The target was phosphopantetheine adenylyltransferase from Clostridium perfringens: MRVGVYPGSFDPITKGHLDLIERAASKFDKVIVAVLININKKGMFSIEERVNLIEKCVAKYNNVEVKSFNGLLIDFVRKEKADVIIKGLRSVTDFEYEFQMALMNRELANEVETVFMVTSPNYSYISSSAIKQVASFNGEIKNFVPKEIVEDLEERISSLRGEG

The starting design was a 79-residue minibinder: MSLDELKEKIEEIIKEAKSKGEADAKKVAEELAKLVDENPEFKRSAAVFILREFKENGMSIKAVKKFFSKIENVFLEEQ

Co-folded model of the target and the binder:
């Protein structure tokens, strides 16, 4: 049984994230989407909200679980008895620091491999940061996120504008 | 601060920590994480440099874990 962990902030989950989850679900017996808890940073969505949004997007996949974690990724991977850390790559410029993270995680747990999946060209321009930037200009955001969460995202953006 | 100046400060902190036997691993990790946070334009470069310096100076797994737990979000957050 091959278990992969896909870590990230997912604030929110994007079409790029979902594409990668779907591709990973076809290659692993189980995929755990792991939402990082960073208590020093307030996001667009709370950790619980992020987990719920991801669950909406992946409900149809019987081998995908969504969890949150704090502390070291490698401790979470060991706790879940996972074999592989899954990371997406959008560009070569991101590779150097992802490589160093992979090397460090291997030093901490030599039984765990990191696997990189290249982002589909159609989604290479999509990121949670890009969504937030487009929203700040009142741009259309529904094409950036899975259809299951479009309404949630639009409501949150509307609420944030009302704070001004 | 320039990236070179930031790297020199990081080297100094790590060499001092190693010379003191890493008794204050938590304090060292906090100090390094603060440097990364204070220099957001270099945060990825600084984090990579710190991990390399830890390895080159033979820092203990305990010290590495404490530092990494404070900055791994730099590597995990997607753009």
């Amino acid at each position: 049984m091959r278990v992969g962990v896909y870590p990230g902030s997912f604030d929110p989950i994007t079409k790029g994230h979902l594409d990668l989850i779907e591709r990973a679900a076809s290659k692993f017996d189980k995929v755990i989407v792991a939402v990082l808890i960073n208590i020093n940073k307030k996001g667009m969505f709370s950790i619980e909200e992020r987990v719920n949004l991801i669950e909406k997007c992946v409900a149809k996949y019987n081998n995908v679980e969504v969890k949150s974690f704090n502390g070291l990724l490698i401790d979470f991977v060991r706790k879940e008895k996972a074999d592989v850390i899954i990371k997406g790559l959008r560009s070569v410029t991101d590779f150097e620091y992802e490589f160093q993270m992979a090397l460090m995680n291997r030093e901490l747990a030599n039984e765990v491999e990191t696997v990189f999946m290249v982002t589909s060209p159609n989604y290479s321009y999509i990121s949670s940061s890009a969504i937030k930037q487009v929203a700040s200009f009142n741009g259309e955001i529904k094409n950036f996120v899975p259809k299951e969460i479009v309404e949630d995202l639009e409501e949150r953006i509307s609420s944030l504008r009302g704070e001004g | 601060m320039s990236l070179d100046e930031l790297k020199e400060k990081i080297e100094e902190i790590i060499k001092e920590a190693k010379s003191k036997g890493e008794a204050d691993a938590k304090k060292v990790a906090e100090e390094l994480a603060k440097l990364v946070d204070e220099n957001p334009e270099f945060k990825r470069s600084a984090a990579v440099f710190i991990l390399r310096e830890f390895k080159e100076n033979g820092m203990s797994i305990k010290a590495v874990k404490k530092f990494f737990s404070k900055i791994e979000n730099v590597f995990l957050e997607e753009q």

The site combined a largely hydrophobic helical surface of the target (Leu72, Leu73, Tyr97, Met101, Met104, Leu108) with a neighboring region around Pro7 and Leu36, bordered by charged residues such as Lys41 and Asp94. The binder met it with helices 3 and 4 and its C-terminus. All structures and outcomes described here were predicted computationally, and none was measured.

Trial 1 combined R52Y and K65V. Binder Arg52 had no steady contact, while Lys65 lay against target Leu72 and Leu108. The variant ranked worse. Tyr52 found no partner, Val65 only grazed Leu108, and binder Leu51 and Ile61 lost their packing. Valine may have been too short to cover this patch.

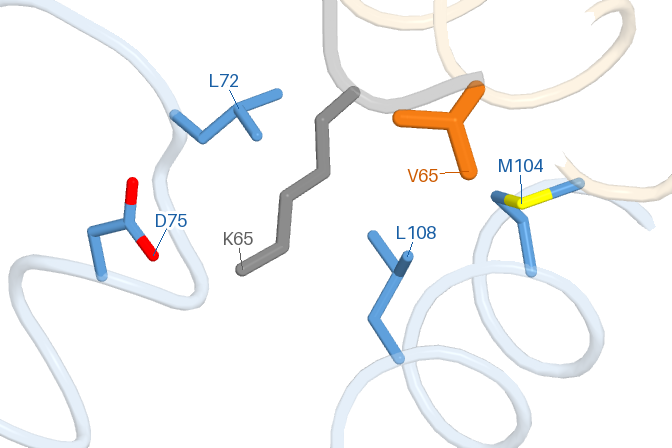
K65V near target Leu72 and Leu108, with the old side chain gray, the new one orange and target residues blue. In every panel, a dashed line is a polar contact in that particular model; the text follows the consensus of the predictions, so the two can differ.

Trial 2 made R44Y, L51K and E78L. Binder Arg44 had paired with target Asp94 and rested on Tyr97, Leu51 had touched target Met104, and Glu78 had hydrogen-bonded to target His17. Predicted affinity was far lower, and no reliable binding mode emerged. Removing polar anchors while placing a charge against methionine could explain this, though the effects were not separable.

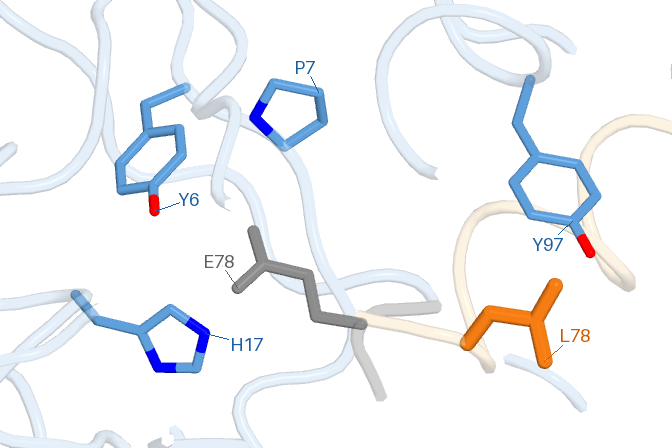
E78L with target Pro7, His17 and Tyr97.

Trial 3 exchanged basic residues through R44K and K65R, at the positions facing target Asp94 and Tyr97, and Leu72 and Leu108, respectively. The design ranked better, and both substitutions were carried forward. Lys44 preserved the old contacts, while Arg65 kept its packing and added a salt bridge to target Asp75. Arginine's longer reach plausibly helped, although it was not tested alone.

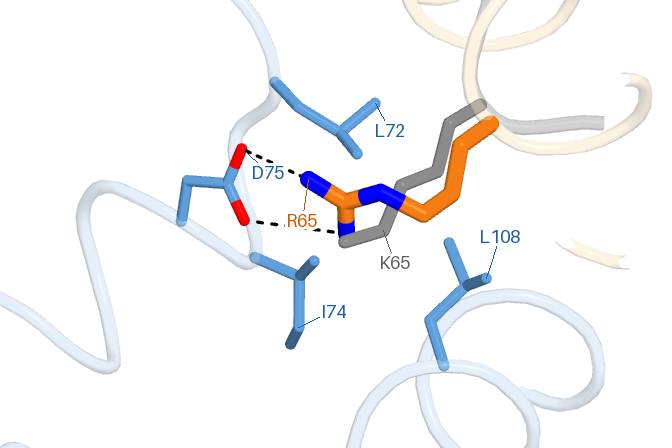
K65R with target Leu72, Asp75 and Leu108.

In trial 4, D4E altered a binder residue with no steady contact, and F75I replaced a ring lying on target Tyr97 and Met101. The pair was predicted to destabilize the complex relative to the best design so far. Ile75 touched the same residues, but binder Leu76 lost target Leu73 and Glu77 lost its hydrogen bond to target Asn38. A branched side chain may have fitted less well than a flat ring.

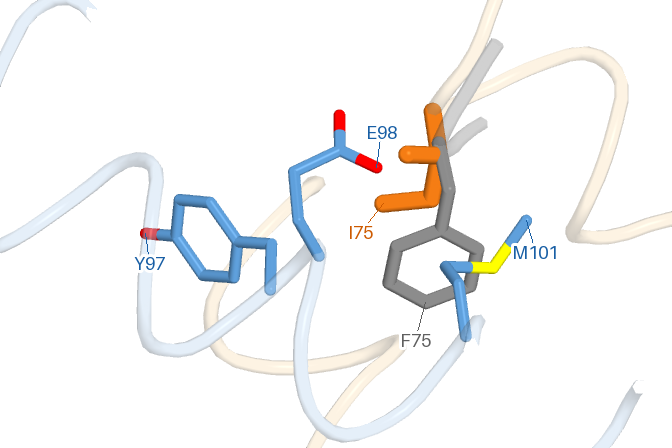
F75I with target Tyr97, Glu98 and Met101.

Trial 5 paired R52Y with E72Y. Binder Arg52 only brushed target Gln100, whereas Glu72 packed against target Leu72 and Leu73 and hydrogen-bonded to the Leu73 backbone. The result ranked far worse, with no dependable placement of the binder. A bulky tyrosine probably could not reproduce the carboxylate's backbone bond.

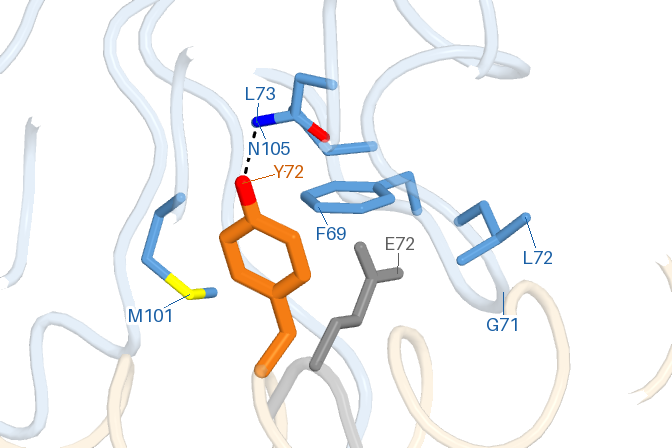
E72Y with target Leu72, Leu73 and Met101.

Trial 6 introduced V48A and L51I in helix 3, where binder Val48 contacted target Tyr97 and Gln100, and Leu51 contacted Met101 and Met104. Predicted affinity fell. Ala48 no longer reached Tyr97, and Ile51 traded Met101 for Gln100. The helix may have covered the hydrophobic surface less fully.

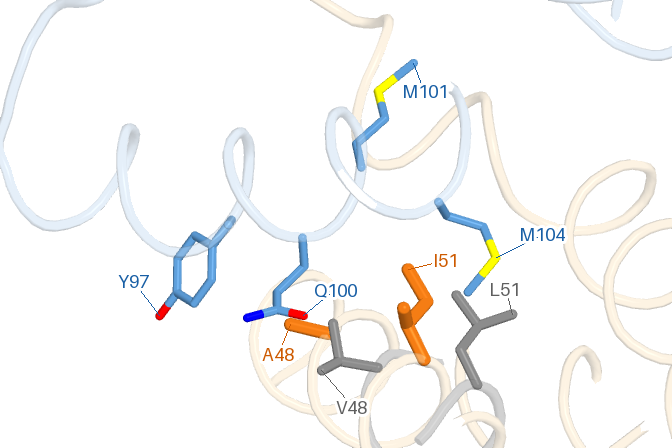
V48A and L51I with target Tyr97, Gln100, Met101 and Met104.

Trial 7 combined E72M, L76R and E78A. Binder Glu72 bonded to the target Leu73 backbone, Leu76 nestled against target Pro7, Leu36 and Leu73, and Glu78 bonded to target His17 and the Ser128 backbone. These changes were predicted to destabilize the complex greatly, and its geometry was uncertain. Lost hydrogen bonds and a charge in a hydrophobic pocket were both plausible causes.

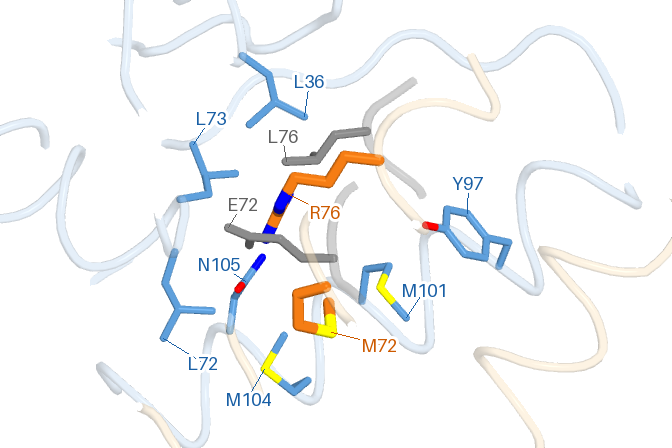
L76R and E72M with target Leu36, Leu72 and Leu73.

Trial 8 made E77R and E78A. Binder Glu77 had a salt bridge to target Lys41 and a hydrogen bond to Asn38, while Glu78 engaged target His17 and Ser128. The variant ranked worse. Arg77 sat close to the positive Lys41, and Ala78 scarcely reached target Ser129, suggesting both charge repulsion and lost polar contacts.

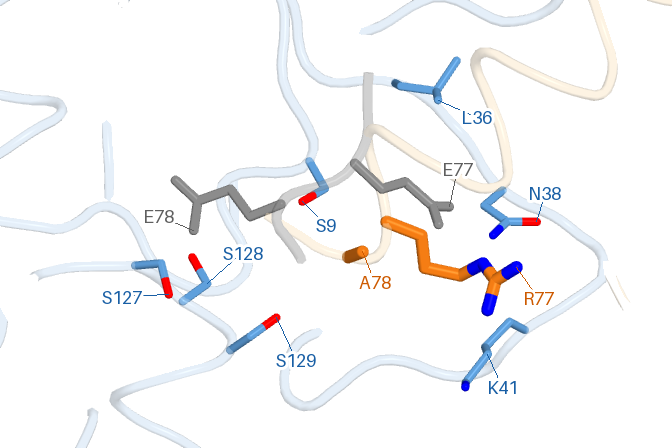
E77R and E78A with target Asn38, Lys41 and Ser129.

Trial 9 brought together V48S, F75A and L76M. Binder Val48 and Phe75 shared target Tyr97 and also touched Gln100 and Met101, respectively, while Leu76 occupied the Pro7 pocket. Predicted affinity was lower. Met76 reached further, to target Gly8 and Phe69, but Ser48 lost Tyr97 and Ala75 lost Met101. Thinner packing there may have outweighed any gain in the pocket.

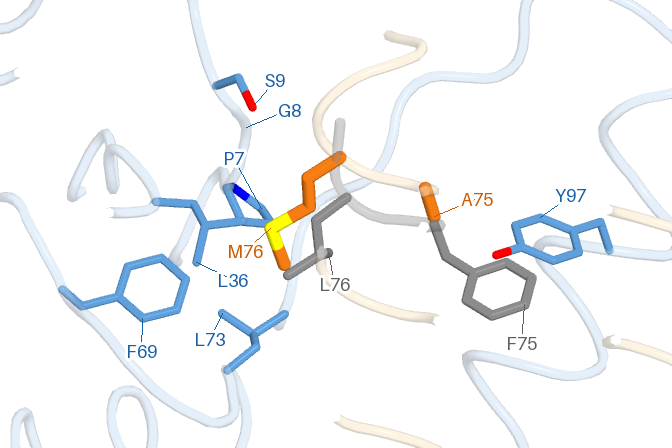
L76M and F75A with target Pro7, Leu36, Phe69 and Tyr97.

In trial 10, F68Y altered a binder ring spanning target Leu72, Met101, Met104, Asn105 and Leu108, and E72A removed the carboxylate bonded to the target Leu73 backbone. The design ranked far worse. Tyr68 retained the packing and added a hydrogen bond to Asn105, but Ala72 made no steady contact, and binder Lys44 parted from target Asp94. Losing Glu72 was a likely cause, though the new hydroxyl may also have been costly.

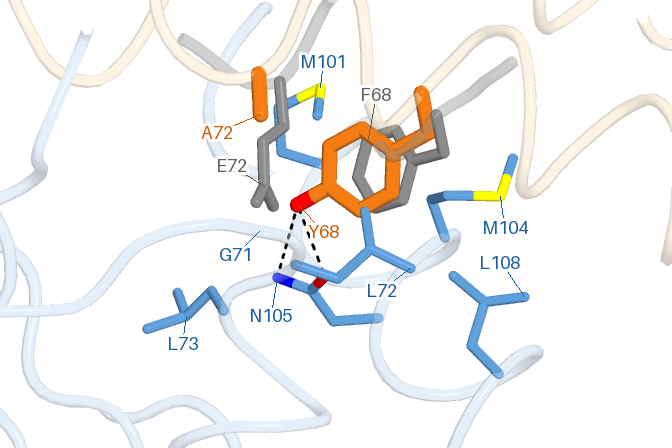
F68Y and E72A with target Leu72, Leu73 and Asn105.

Trial 11 combined F68V, at that same broadly packed ring, with L76M, at the leucine facing target Pro7, Leu36 and Leu73. The pair was predicted to stabilize the complex and became part of the best design so far. Val68 touched only target Leu72, but Met76 added Gly8, Phe69 and a backbone hydrogen bond with Ser9. Binder Lys55 also paired with target Glu107. Flexible methionine perhaps filled the pocket more fully, this time with Phe75 intact, although neither substitution was isolated.

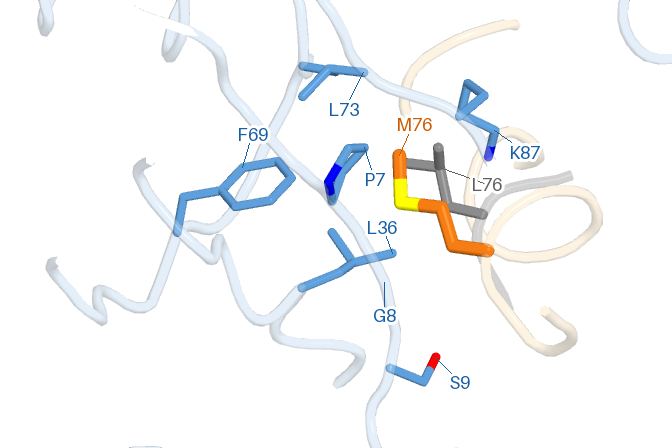
L76M with target Pro7, Gly8, Ser9, Leu36 and Phe69.

Trial 12 made S69N and F75W. Binder Ser69 touched target Leu72, while Phe75 packed on target Tyr97, Glu98 and Met101 and bonded through its backbone to Lys87. Predicted affinity dropped sharply. Asn69 bonded to the target Gly71 backbone and Trp75 to Glu98, but Trp75 lost Met101 and Lys87, and binder Met76 lost its Ser9 bond. The larger ring may have displaced this end of the helix.

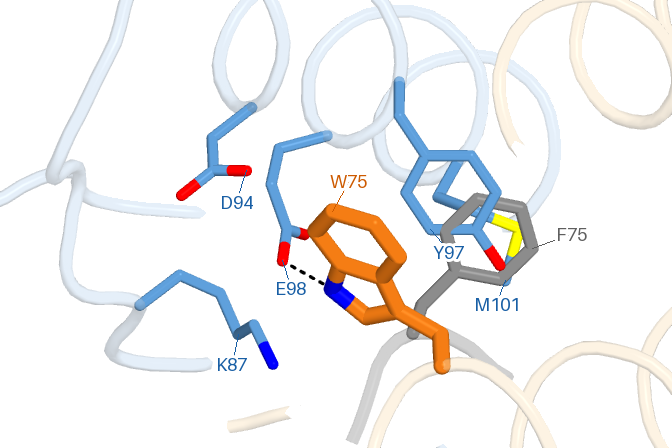
F75W with target Asp94, Tyr97, Glu98 and Met101.

Trial 13 introduced R52P and V68Y, where binder Arg52 grazed target Gln100 and Val68 touched Leu72. This variant ranked far worse. Pro52 packed on Gln100, and Tyr68 added target Met104, Asn105 and Leu108, yet the backbone bonds of binder Phe75 and Met76 disappeared. Proline may have distorted helix 3, or tyrosine may have shifted helix 4.

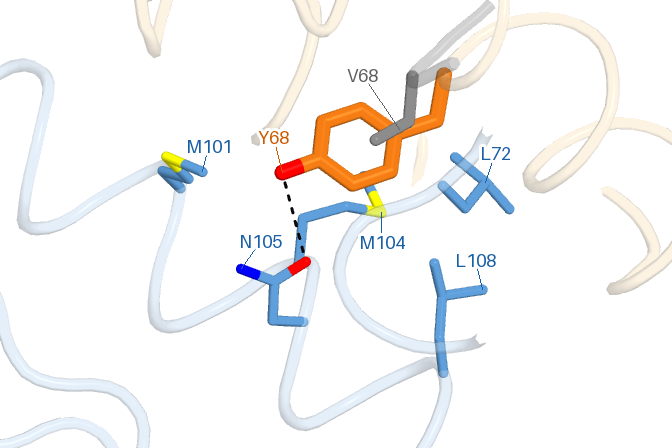
V68Y with target Leu72, Met104, Asn105 and Leu108.

Trial 14 combined R52Q, F75H and E78T. Binder Arg52 was marginal, Phe75 lay on target Tyr97, Glu98 and Met101, and Glu78 now paired with target Arg90, close to the like-charged Asp94. The set was predicted to destabilize the complex. Gln52 remained marginal, His75 bonded to Glu98 but lost Met101, and Thr78 exchanged the salt bridge for a backbone bond to target Ser129. The new polar contacts apparently did not repay those losses.

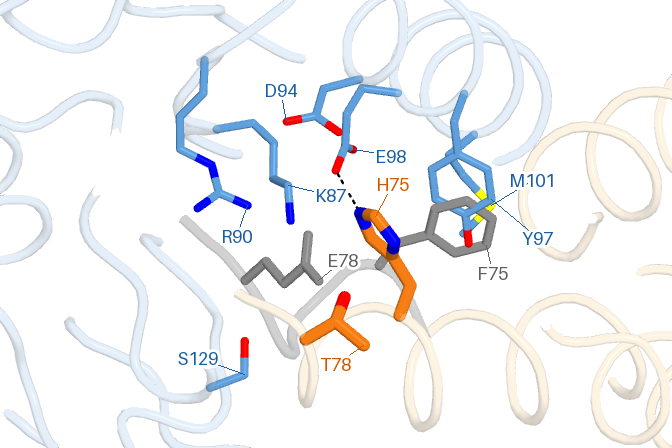
F75H and E78T with target Arg90, Tyr97, Glu98 and Ser129.

Trial 15 made V48S, S69L and N73P. Binder Val48 rested on target Tyr97 and Gln100, Ser69 touched Leu72, and Asn73 barely reached Leu36 and Asn38. Predicted affinity was higher, and all three were retained. Ser48 hydrogen-bonded to the target Glu96 backbone, Leu69 covered Gly71 and Leu72, and Pro73 packed against Leu36 and Asn38. Binder Ala47 and Leu51 moved onto Tyr97, perhaps replacing the valine's packing. Serine had made no such bond in trial 9, so its value probably depended on context.

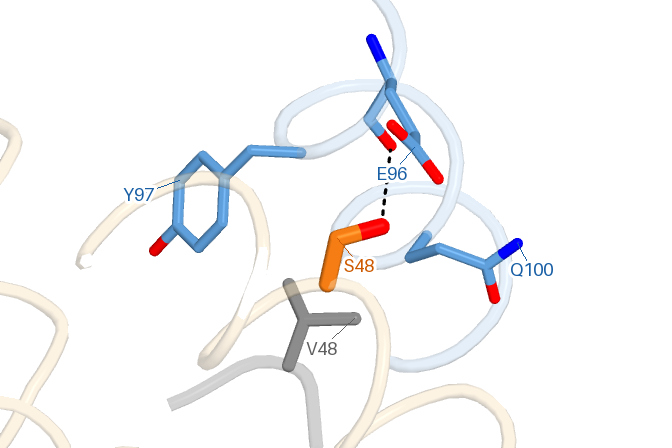
V48S with target Glu96, Tyr97 and Gln100.

Trial 16 tested K44L, V68I and E77D. Binder Lys44 paired with target Asp94, Val68 touched Leu72 and Met101, and Glu77 paired with Lys41. The variant ranked about the same and was not adopted. Leu44 exchanged its salt bridge for packing on target Tyr97, Ile68 added Met104, and Asp77 kept Lys41 while bonding to Ser9. Binder Ser48 lost its Glu96 bond, so gains and losses may have balanced.

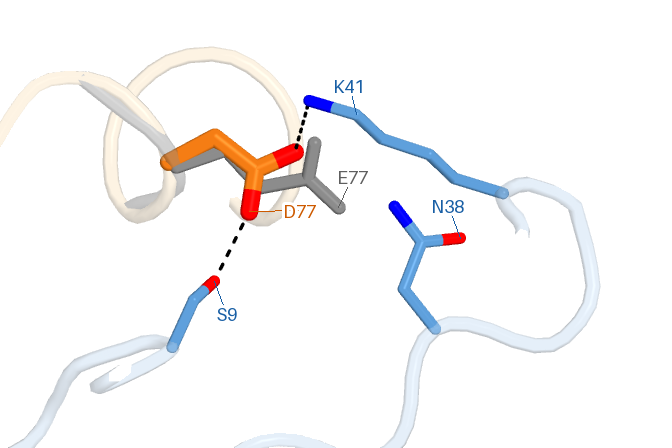
E77D with target Ser9, Asn38 and Lys41.

The best design overall came from trial 15 and carried R44K, V48S, K65R, F68V, S69L, N73P and L76M. It ranked far better than the start, with a confidently predicted interface: MSLDELKEKIEEIIKEAKSKGEADAKKVAEELAKLVDENPEFKKSAASFILREFKENGMSIKAVRKFVLKIEPVFMEEQ

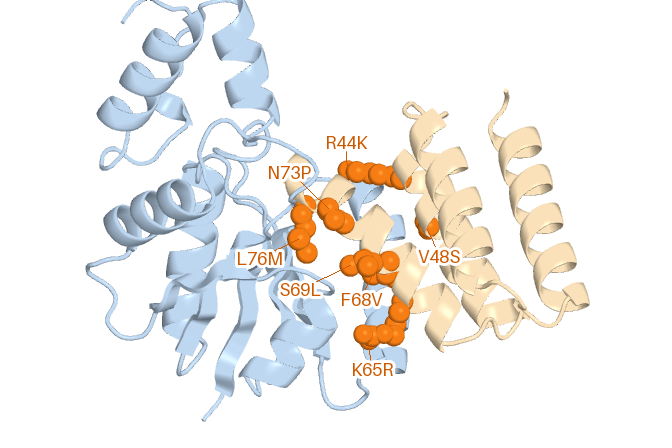
The final complex, with the target pale blue, the binder pale orange and side chains that differ from the start as orange spheres.

Overall, the predictions favored a hydrophobic binder face secured by polar contacts, although most substitutions were assessed only in combination. On helix 4, they favored Glu72 against the target Leu73 backbone, Phe75 on target Tyr97, and Met76 in the pocket formed by target Pro7, Leu36 and Phe69. Every variant replacing Glu72, Phe75 or Glu78 ranked worse. A modest aliphatic residue suited binder position 68, with Leu69 and Pro73 extending the packing. On helix 3, Leu51 covered the target methionines, and Ser48 could bond to the target Glu96 backbone.

At the edges, the predictions favored binder Arg65 opposite target Asp75 and an acid at position 77 opposite target Lys41, while the Asp94 salt bridge from position 44 appeared replaceable. They disfavored designs with positive charges at binder positions 51, 76 or 77, tyrosine at 68, or tyrosine or proline at 52. Added contacts did not appear to help when existing backbone bonds were lost along with hydrophobic packing.